# Shaping a nanobody against a TusA-related sulfurtransferase

The starting design is a 124-residue nanobody directed at a TusA-related sulfurtransferase from Micromonospora. Structures and binding outcomes alike are a computer model's predictions about the interface, not measurements.

Target sequence: MQPVHAVVDAGGESWPRVRDVLERHCHRLPPGCVVELLTEDPVVPGEVGAWCAAGGAELLATDETGVPVVLRIRTGGSQHRQWNLED

Starting nanobody: QVQLQESGGGLVQAGGSLRLSCTTSGFTSSARSISWFRQAPGEEREFVGAINVYVGLEDYADSVKGRFTISRDNAKNTFYLQMNSLKTEDTAVYYCAKILFEIIINLRYEYGYWGQGTQVTVSS

Computed backbone of the complex, before any changes:
């Protein structure tokens, strides 16, 4: 099991708030770090999945057996999407 | 919406003890972690301590280390701040705060919610 490097305990926060936290902080972690997101909002797990599919991070696992729902994501090496312009 | 409510403040003599409570409610699992802060009149809010039972971490300011202890009542989503050997310098409004984001590698915290505070007054 990969060690957890950061925890987002989001409770019932809406997806826009959660996305803002993830985007502000995930690029500060080295590539390959595991972020564990805890959510009680029924919309957030699907939105995280879509965000990951769009290239935000790699979705590793979703545990929906209880409350909160626990998602594990892995940070990528090129999370700066505009990186290829002049970075 | 997470709500935090502190209680247990009051007047206590120096050398005494007091136990504060922070009760959490809402959709959050904030019972897994909280921090305590305090603020004396005319001063900035000062970190007192934090607990995160999900990752098993405790952290205390040097000024309270060994005198204050944070604990949790698993059954009631309540956190406690046990304050022993109180000094007049501990006089302040005490706040609990919900940790929203924690970077375990370097103990960085981002707080999403704050309680309204409870007054602790330590008399000589």
């Amino acid at each position: 099991m990969q060690p957890v490097h950061a925890v987002v305990d989001a409770g019932g926060e809406s997806w826009p708030r959660v996305r803002d936290v993830l985007e502000r902080h995930c690029h500060r972690l080295p590539p390959g770090c595991v972020v564990e997101l805890l959510t009680e909002d029924p919309v957030v797990p699907g939105e995280v999945g879509a965000w990951c599919a769009a290239g935000g991070a790699e979705l590793l696992a979703t545990d929906e057996t209880g409350v909160p729902v626990v998602l594990r994501i892995r940070t990528g090496g090129s999370q700066h999407r505009q990186w290829n312009l002049e970075d | 919406q997470v709500q935090l409510q502190e209680s247990g403040g009051g007047l206590v003599q120096a050398g005494g003890s007091l136990r504060l409570s922070c009760t959490t409610s809402g959709f959050t699992s904030s019972a897994r972690s909280i921090s305590w802060f305090r603020q004396a009149p005319g001063e900035e809010r000062e970190f007192v301590g934090a607990i995160n039972v999900y990752v098993g971490l405790e952290d205390y300011a040097d000024s309270v280390k060994g005198r204050f202890t944070i604990s949790r009542d698993n059954a009631k989503n309540t956190f406690y701040l046990q304050m022993n050997s109180l000094k007049t310098e501990d006089t302040a409004v005490y706040y609990c705060a919900k940790i929203l984001f924690e970077i375990i590698i370097n103990l960085r915290y981002e707080y999403g919610y704050w309680g309204q505070g409870t007054q602790v007054t330590v008399s000589s």

Numbering runs sequentially along each chain, with no antibody scheme. The binder's CDR3 loop lies along a target strand, pairing backbone to backbone with His5, Val7 and Asp9, and reaches the helix bearing Val21, Arg24 and His25. CDR1 sits by target Asp9 and Glu40, and CDR2 by target Glu36 and Leu38. Each round makes replacements in the running best, initially this nanobody.

## CDR3 and its surroundings

Round 1. Binder Glu102 pairs with target Val7 through a backbone hydrogen bond. What does E102I do?

Result: The replacement is expected to enhance affinity and joins the running best. Ile102 keeps the backbone bond, while binder Ser33 gains a hydrogen bond to target Asp9 and binder Ser29 lets go of target Glu40. Isoleucine may suit the extended strand, and shedding a negative charge may help on this acidic face.

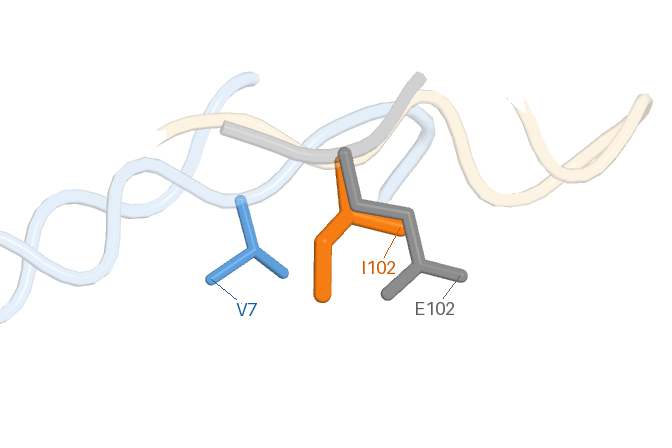
E102I beside target Val7, with the old side chain gray, the new one orange and target residues blue. These views use one predicted model apiece and draw its polar contacts as dashes; the description keeps to bonds found in a majority of the models.

Round 2. Binder Glu110 forms a salt bridge with target Arg24 and hydrogen-bonds to neighboring His25. How does E110K fare?

Result: Predicted affinity is far lower, and Glu110 stays. The model cannot place the variant reliably. Lysine probably turns an attraction to target Arg24 into repulsion.

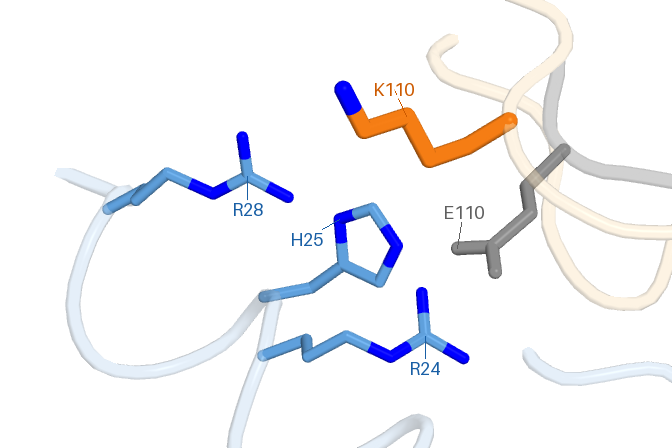
E110K overlaid on the earlier design's pose, with target Arg24, His25 and Arg28.

Round 3. Binder Arg32 touches target Asp9, Leu38 and Pro68 and forms a salt bridge with Glu40. Binder Ile102 and Ile104 line the target strand from Val4 to Val7, and binder Tyr113 hydrogen-bonds to target Glu13. What follows from R32D, I102L, I104T and Y113F together?

Result: A large predicted loss follows, with no dependable binding arrangement, and the set is dropped. An aspartate among target acids is a plausible cause, but the four effects cannot be separated.

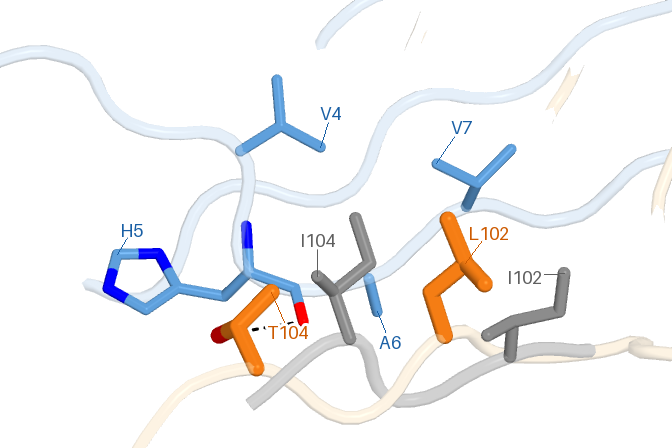
I104T and I102L with target Val4, His5, Ala6 and Val7.

Round 4. Binder Ile102 pairs with target Val7, and binder Ile104 covers target Val4, His5 and Ala6. Binder Glu110 and Tyr113 hold target Arg24 and Glu13, respectively. What about I102A, I104R, E110R and Y113F?

Result: The variant comes out behind in the prediction and is set aside. The nanobody shifts, keeping its backbone bonds at 102 and 104, but Arg104 touches only target His5. Binder Arg110 has no stable partner, and Phe113 trades target Glu13 for Arg17. Reduced nonpolar contact and the missing salt bridge may both contribute.

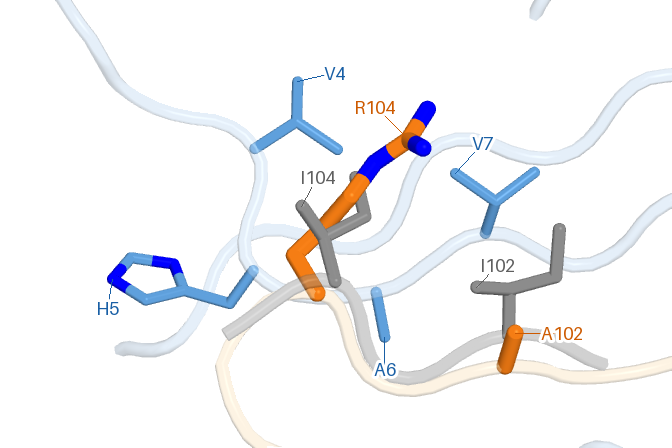
I104R and I102A with target Val4, His5, Ala6 and Val7.

Round 5. Binder Leu100 bonds to target Asp9, backbone to backbone. Does L100S change anything?

Result: It is expected to reduce affinity sharply, so leucine remains. No trustworthy pose emerges. Serine could make the same backbone bond, which suggests that leucine's side chain matters, perhaps by supporting the loop or covering nonpolar surface.

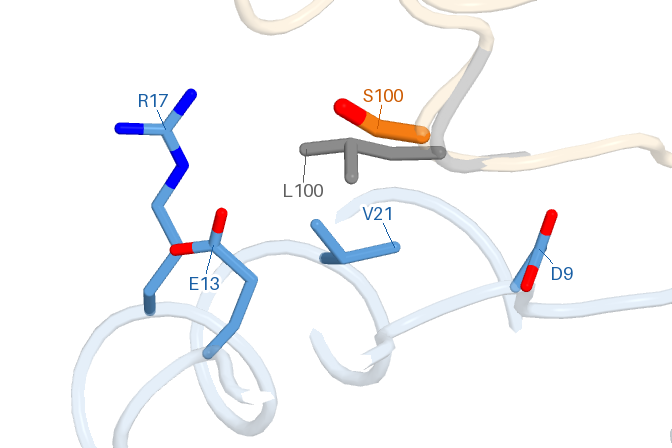
L100S overlaid on the earlier design's pose, with target Asp9, Glu13, Arg17 and Val21.

Round 6. The backbone of binder Gly112 hydrogen-bonds to target Arg17. What happens with G112N?

Result: Predicted affinity is higher, and Asn112 is carried forward. It hydrogen-bonds to target Glu13 instead. Binder Ser29 regains target Glu40 and binder Ile102 settles against target Val7, although binder Lys98 loses its salt bridge to target Asp9. The amide likely offers the acidic surface a useful hydrogen-bond donor.

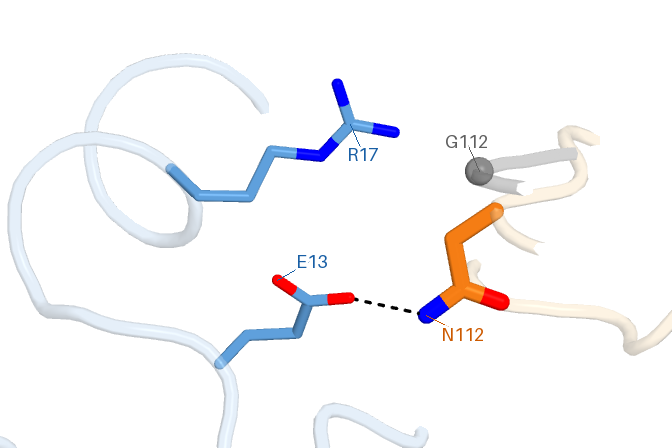
G112N with target Glu13 and Arg17.

## CDR1, CDR2 and the face of the sheet

Round 7. Binder Arg32 now forms salt bridges with target Asp9 and Glu40 and rests on Leu38. What is the effect of R32E?

Result: The design falls far behind in the prediction and is discarded. Its placement on the target is uncertain. Repulsion from the target's acids is the likely reason, consistent with the earlier set containing R32D.

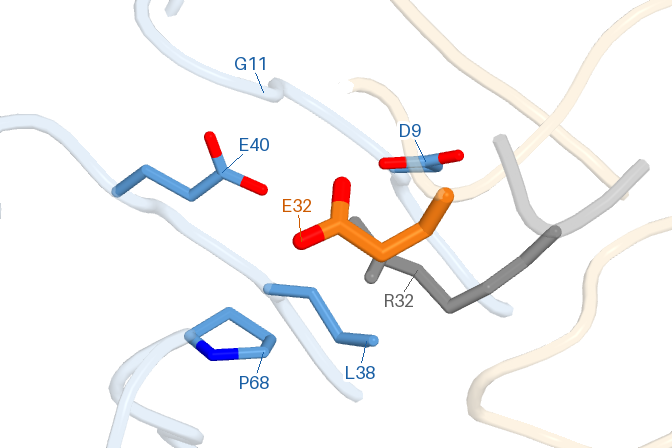
R32E with target Asp9, Gly11, Leu38, Glu40 and Pro68.

Round 8. Binder Tyr54 lies against target Val7 and Leu38 and hydrogen-bonds to Glu36. How does Y54H compare?

Result: It brings a predicted gain and enters the running best. His54 keeps target Glu36 and Leu38 and reaches Val70. Binder Phe27 gains a backbone bond with target Gly12, while binder Arg32 exchanges its salt bridge to target Asp9 for a backbone bond. Removing the tyrosine ring may let the loops resettle while preserving the polar link.

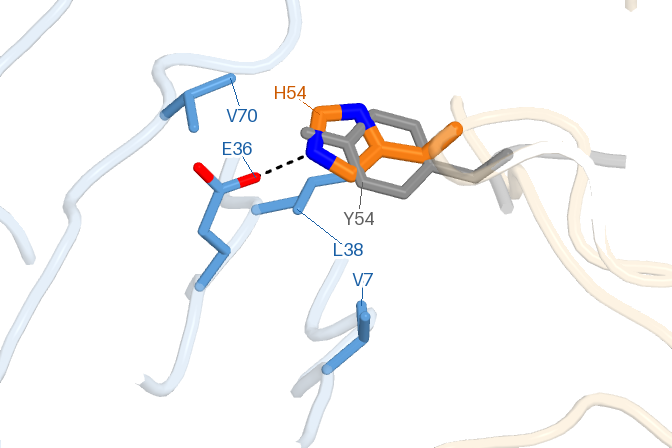
Y54H with target Val7, Glu36, Leu38 and Val70.

Round 9. Binder Val55 makes a nonpolar contact with target Val4. Where does V55Y land?

Result: It lands behind in the prediction, so valine is retained. Tyr55 touches target Val4 and Val7 and hydrogen-bonds to Glu36, but binder His54 loses target Val70 and binder Ile104 loses target Ala6. The large ring may win its contacts at the expense of the surrounding fit.

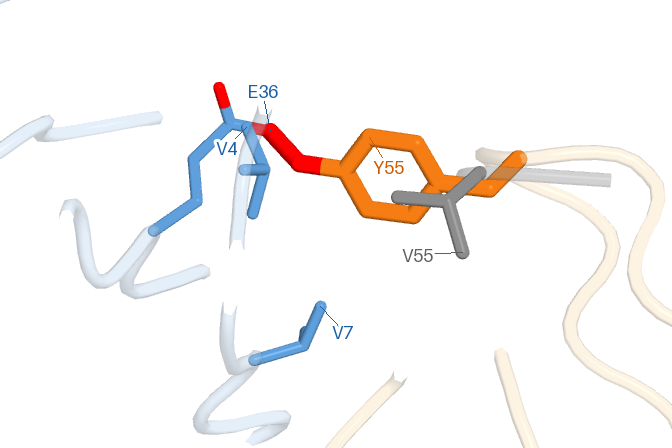
V55Y with target Val4, Val7 and Glu36.

Round 10. Binder Ser29 hydrogen-bonds to target Glu40, and binder Arg32 contacts target Asp9, Leu38 and Val67. Binder His54 meets target Glu36, Leu38 and Val70, while binder Ile103 leans on target Leu29. What comes of S29Y, R32Y, H54S and I103D?

Result: Together they are expected to enhance affinity, and all four are kept. Tyr29 spreads over target Gly11, Gly12 and Glu40, and Tyr32 over target Asp9, Leu38 and Pro68. Ser54 preserves the bond to target Glu36, while Asp103 only grazes the target. Broader aromatic contact may help, but no single replacement can take the credit.

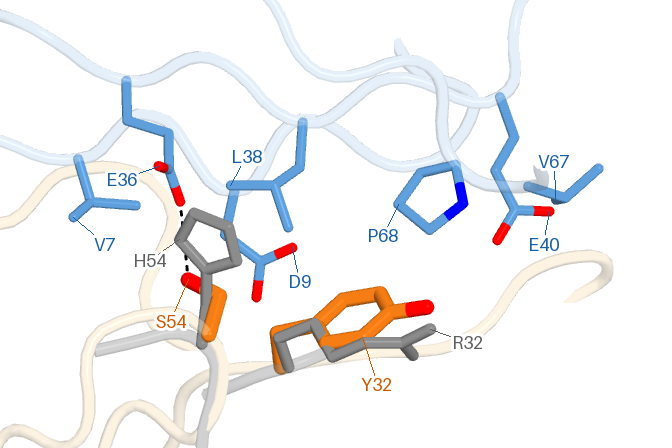
R32Y and H54S with target Val7, Asp9, Glu36, Leu38, Glu40, Val67 and Pro68.

## The target's glycine loop and adjoining strand

Round 11. Binder Tyr29 covers target Gly11, Gly12 and Glu40. What does Y29A do?

Result: Predicted affinity is about the same, and the running best keeps tyrosine. Ala29 scarcely reaches target Glu40, which loses its bond to the backbone of binder Ser30. The ring's contacts apparently contribute little.

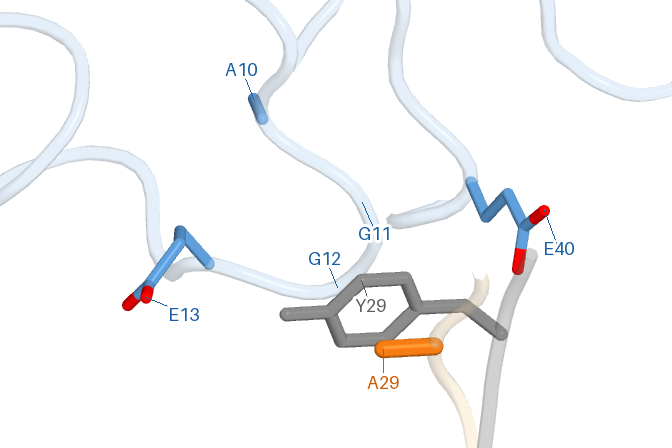
Y29A with target Ala10, Gly11, Gly12, Glu13 and Glu40.

Round 12. Binder Thr28 skims target Glu40, and binder Tyr29 lies on the glycine loop. Binder Phe101 nestles among target Ala6, Val8, Val21 and His25, and binder Ile104 covers target Val4 through Ala6. How do T28H, Y29L, F101A and I104W fare?

Result: The predicted loss is large, and none is kept. His28 bonds to target Gly12 and Trp104 extends to target Val7, but Leu29 has no lasting contact and Ala101 retains only target His25. Emptying the space between strand and helix is a likely cause, though F101A is not tested alone.

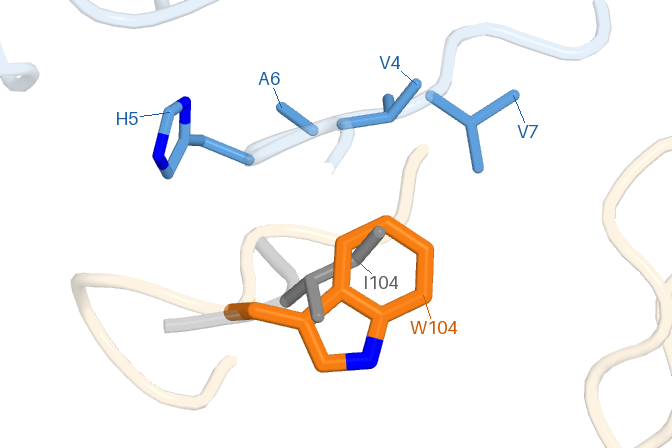
I104W with target Val4, His5, Ala6 and Val7.

Round 13. Binder Ala31 makes only glancing contact with target Asp9. What follows from A31K?

Result: Predicted affinity is lower, so alanine stays. Lys31 finds no steady partner despite the nearby acid. Binder Tyr29 loses contact with target Gly11, as does binder Ser33 with target Asp9, suggesting that the long side chain disturbs CDR1.

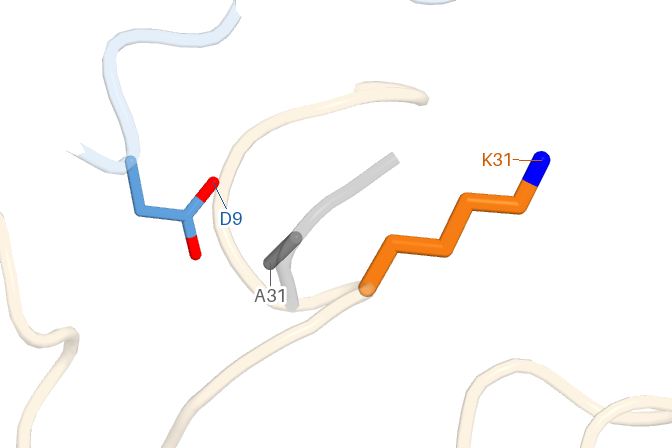
A31K with target Asp9.

Round 14. Binder Tyr29 still rests on target Gly11, Gly12 and Glu40. What if Y29S restores the original residue?

Result: The two designs come out roughly level in the prediction, and Tyr29 remains. Serine merely brushes the same target residues. This suggests that the gain in round 10 comes from among the other replacements.

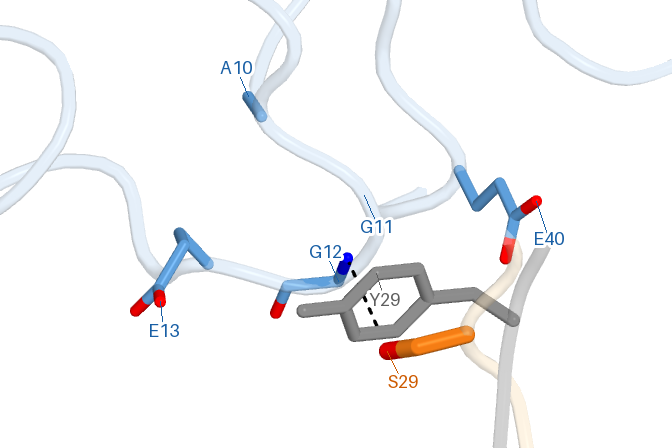
Y29S with target Ala10, Gly11, Gly12, Glu13 and Glu40.

## Across the sheet to the helix

Round 15. Binder Ser54 hydrogen-bonds to target Glu36 and touches Leu38. How does S54R compare?

Result: Predicted affinity is essentially unchanged, leaving serine in place. Arg54 forms a salt bridge with target Glu36 and still touches Leu38, while CDR1 gains some contacts and loses others. Those shifts, or the cost of ordering a flexible side chain, may offset the charge pair.

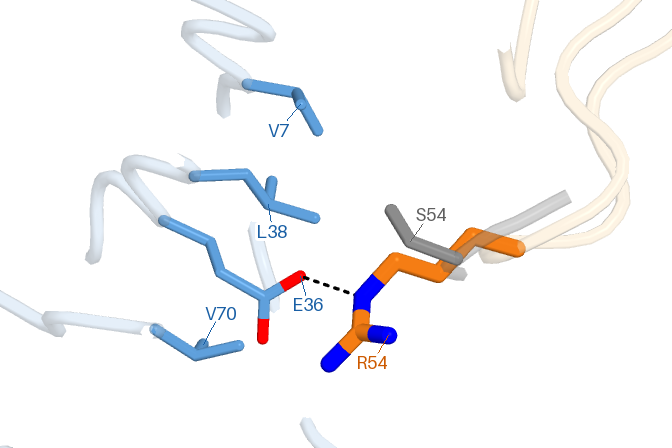
S54R with target Val7, Glu36, Leu38 and Val70.

Round 16. Binder Lys98 holds target Asp9 by a salt bridge and a hydrogen bond, while binder Ile99 hardly meets it. Binder Phe101 spans the target's strand and helix, and binder Ile102 lies against target Val7. What happens with K98E, I99N, F101H and I102Y?

Result: The set is expected to reduce affinity greatly and is not adopted. The model finds no convincing way to seat it. An acid facing target Asp9 and a more polar ring at binder position 101 are plausible causes, though neither is isolated.

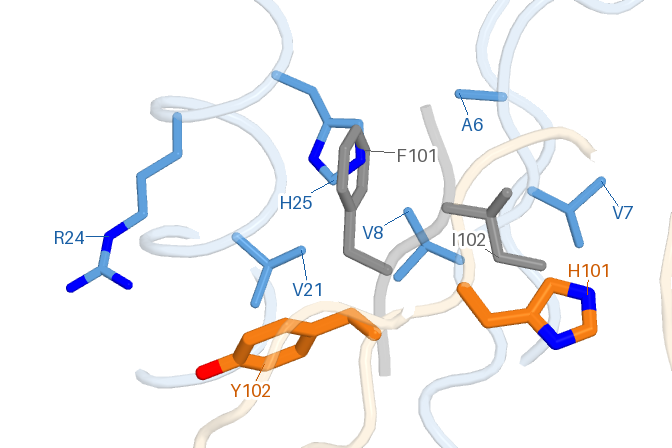
F101H and I102Y with target Ala6, Val7, Val8, Val21, Arg24 and His25.

## The whole interface

The overall best is the design from round 10, carrying S29Y, R32Y, Y54S, E102I, I103D and G112N. Its predicted affinity is far higher than the starting design's, and its interface is modelled with confidence.

Final nanobody: QVQLQESGGGLVQAGGSLRLSCTTSGFTYSAYSISWFRQAPGEEREFVGAINVSVGLEDYADSVKGRFTISRDNAKNTFYLQMNSLKTEDTAVYYCAKILFIDIINLRYEYNYWGQGTQVTVSS

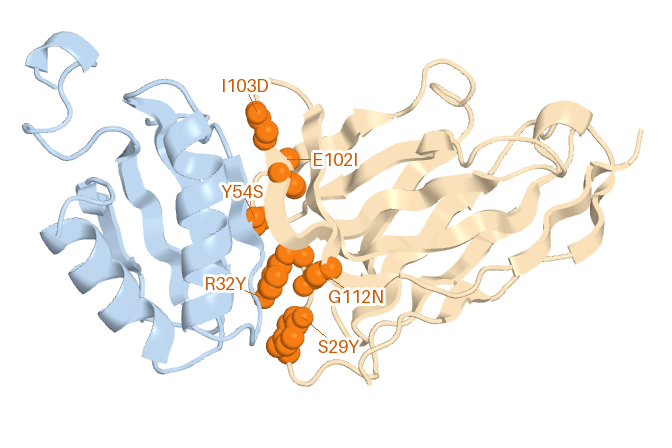
The final complex, with the target pale blue, the binder pale orange and side chains that differ from the start as orange spheres.

The predictions favor a CDR3 that pairs with the target's strand at His5, Val7 and Asp9 and carries nonpolar side chains: Leu100, Phe101, Ile102 and Ile104. Single replacements support this at 100 and 102, while the case for 101 and 104 rests on contacts and combined changes. Around that core, they favor binder Lys98 opposite target Asp9, binder Glu110 opposite target Arg24, and hydrogen-bond donors at binder positions 112 and 113 for target Glu13.

Elsewhere on the binder, tyrosine is accommodated at 32, and position 54 accepts serine or arginine as a polar partner for target Glu36. Position 29 tolerates tyrosine, alanine or serine. The predictions argue against an acid at 32, a positive charge at 110, serine at 100, and the added bulk of lysine at 31 or tyrosine at 55.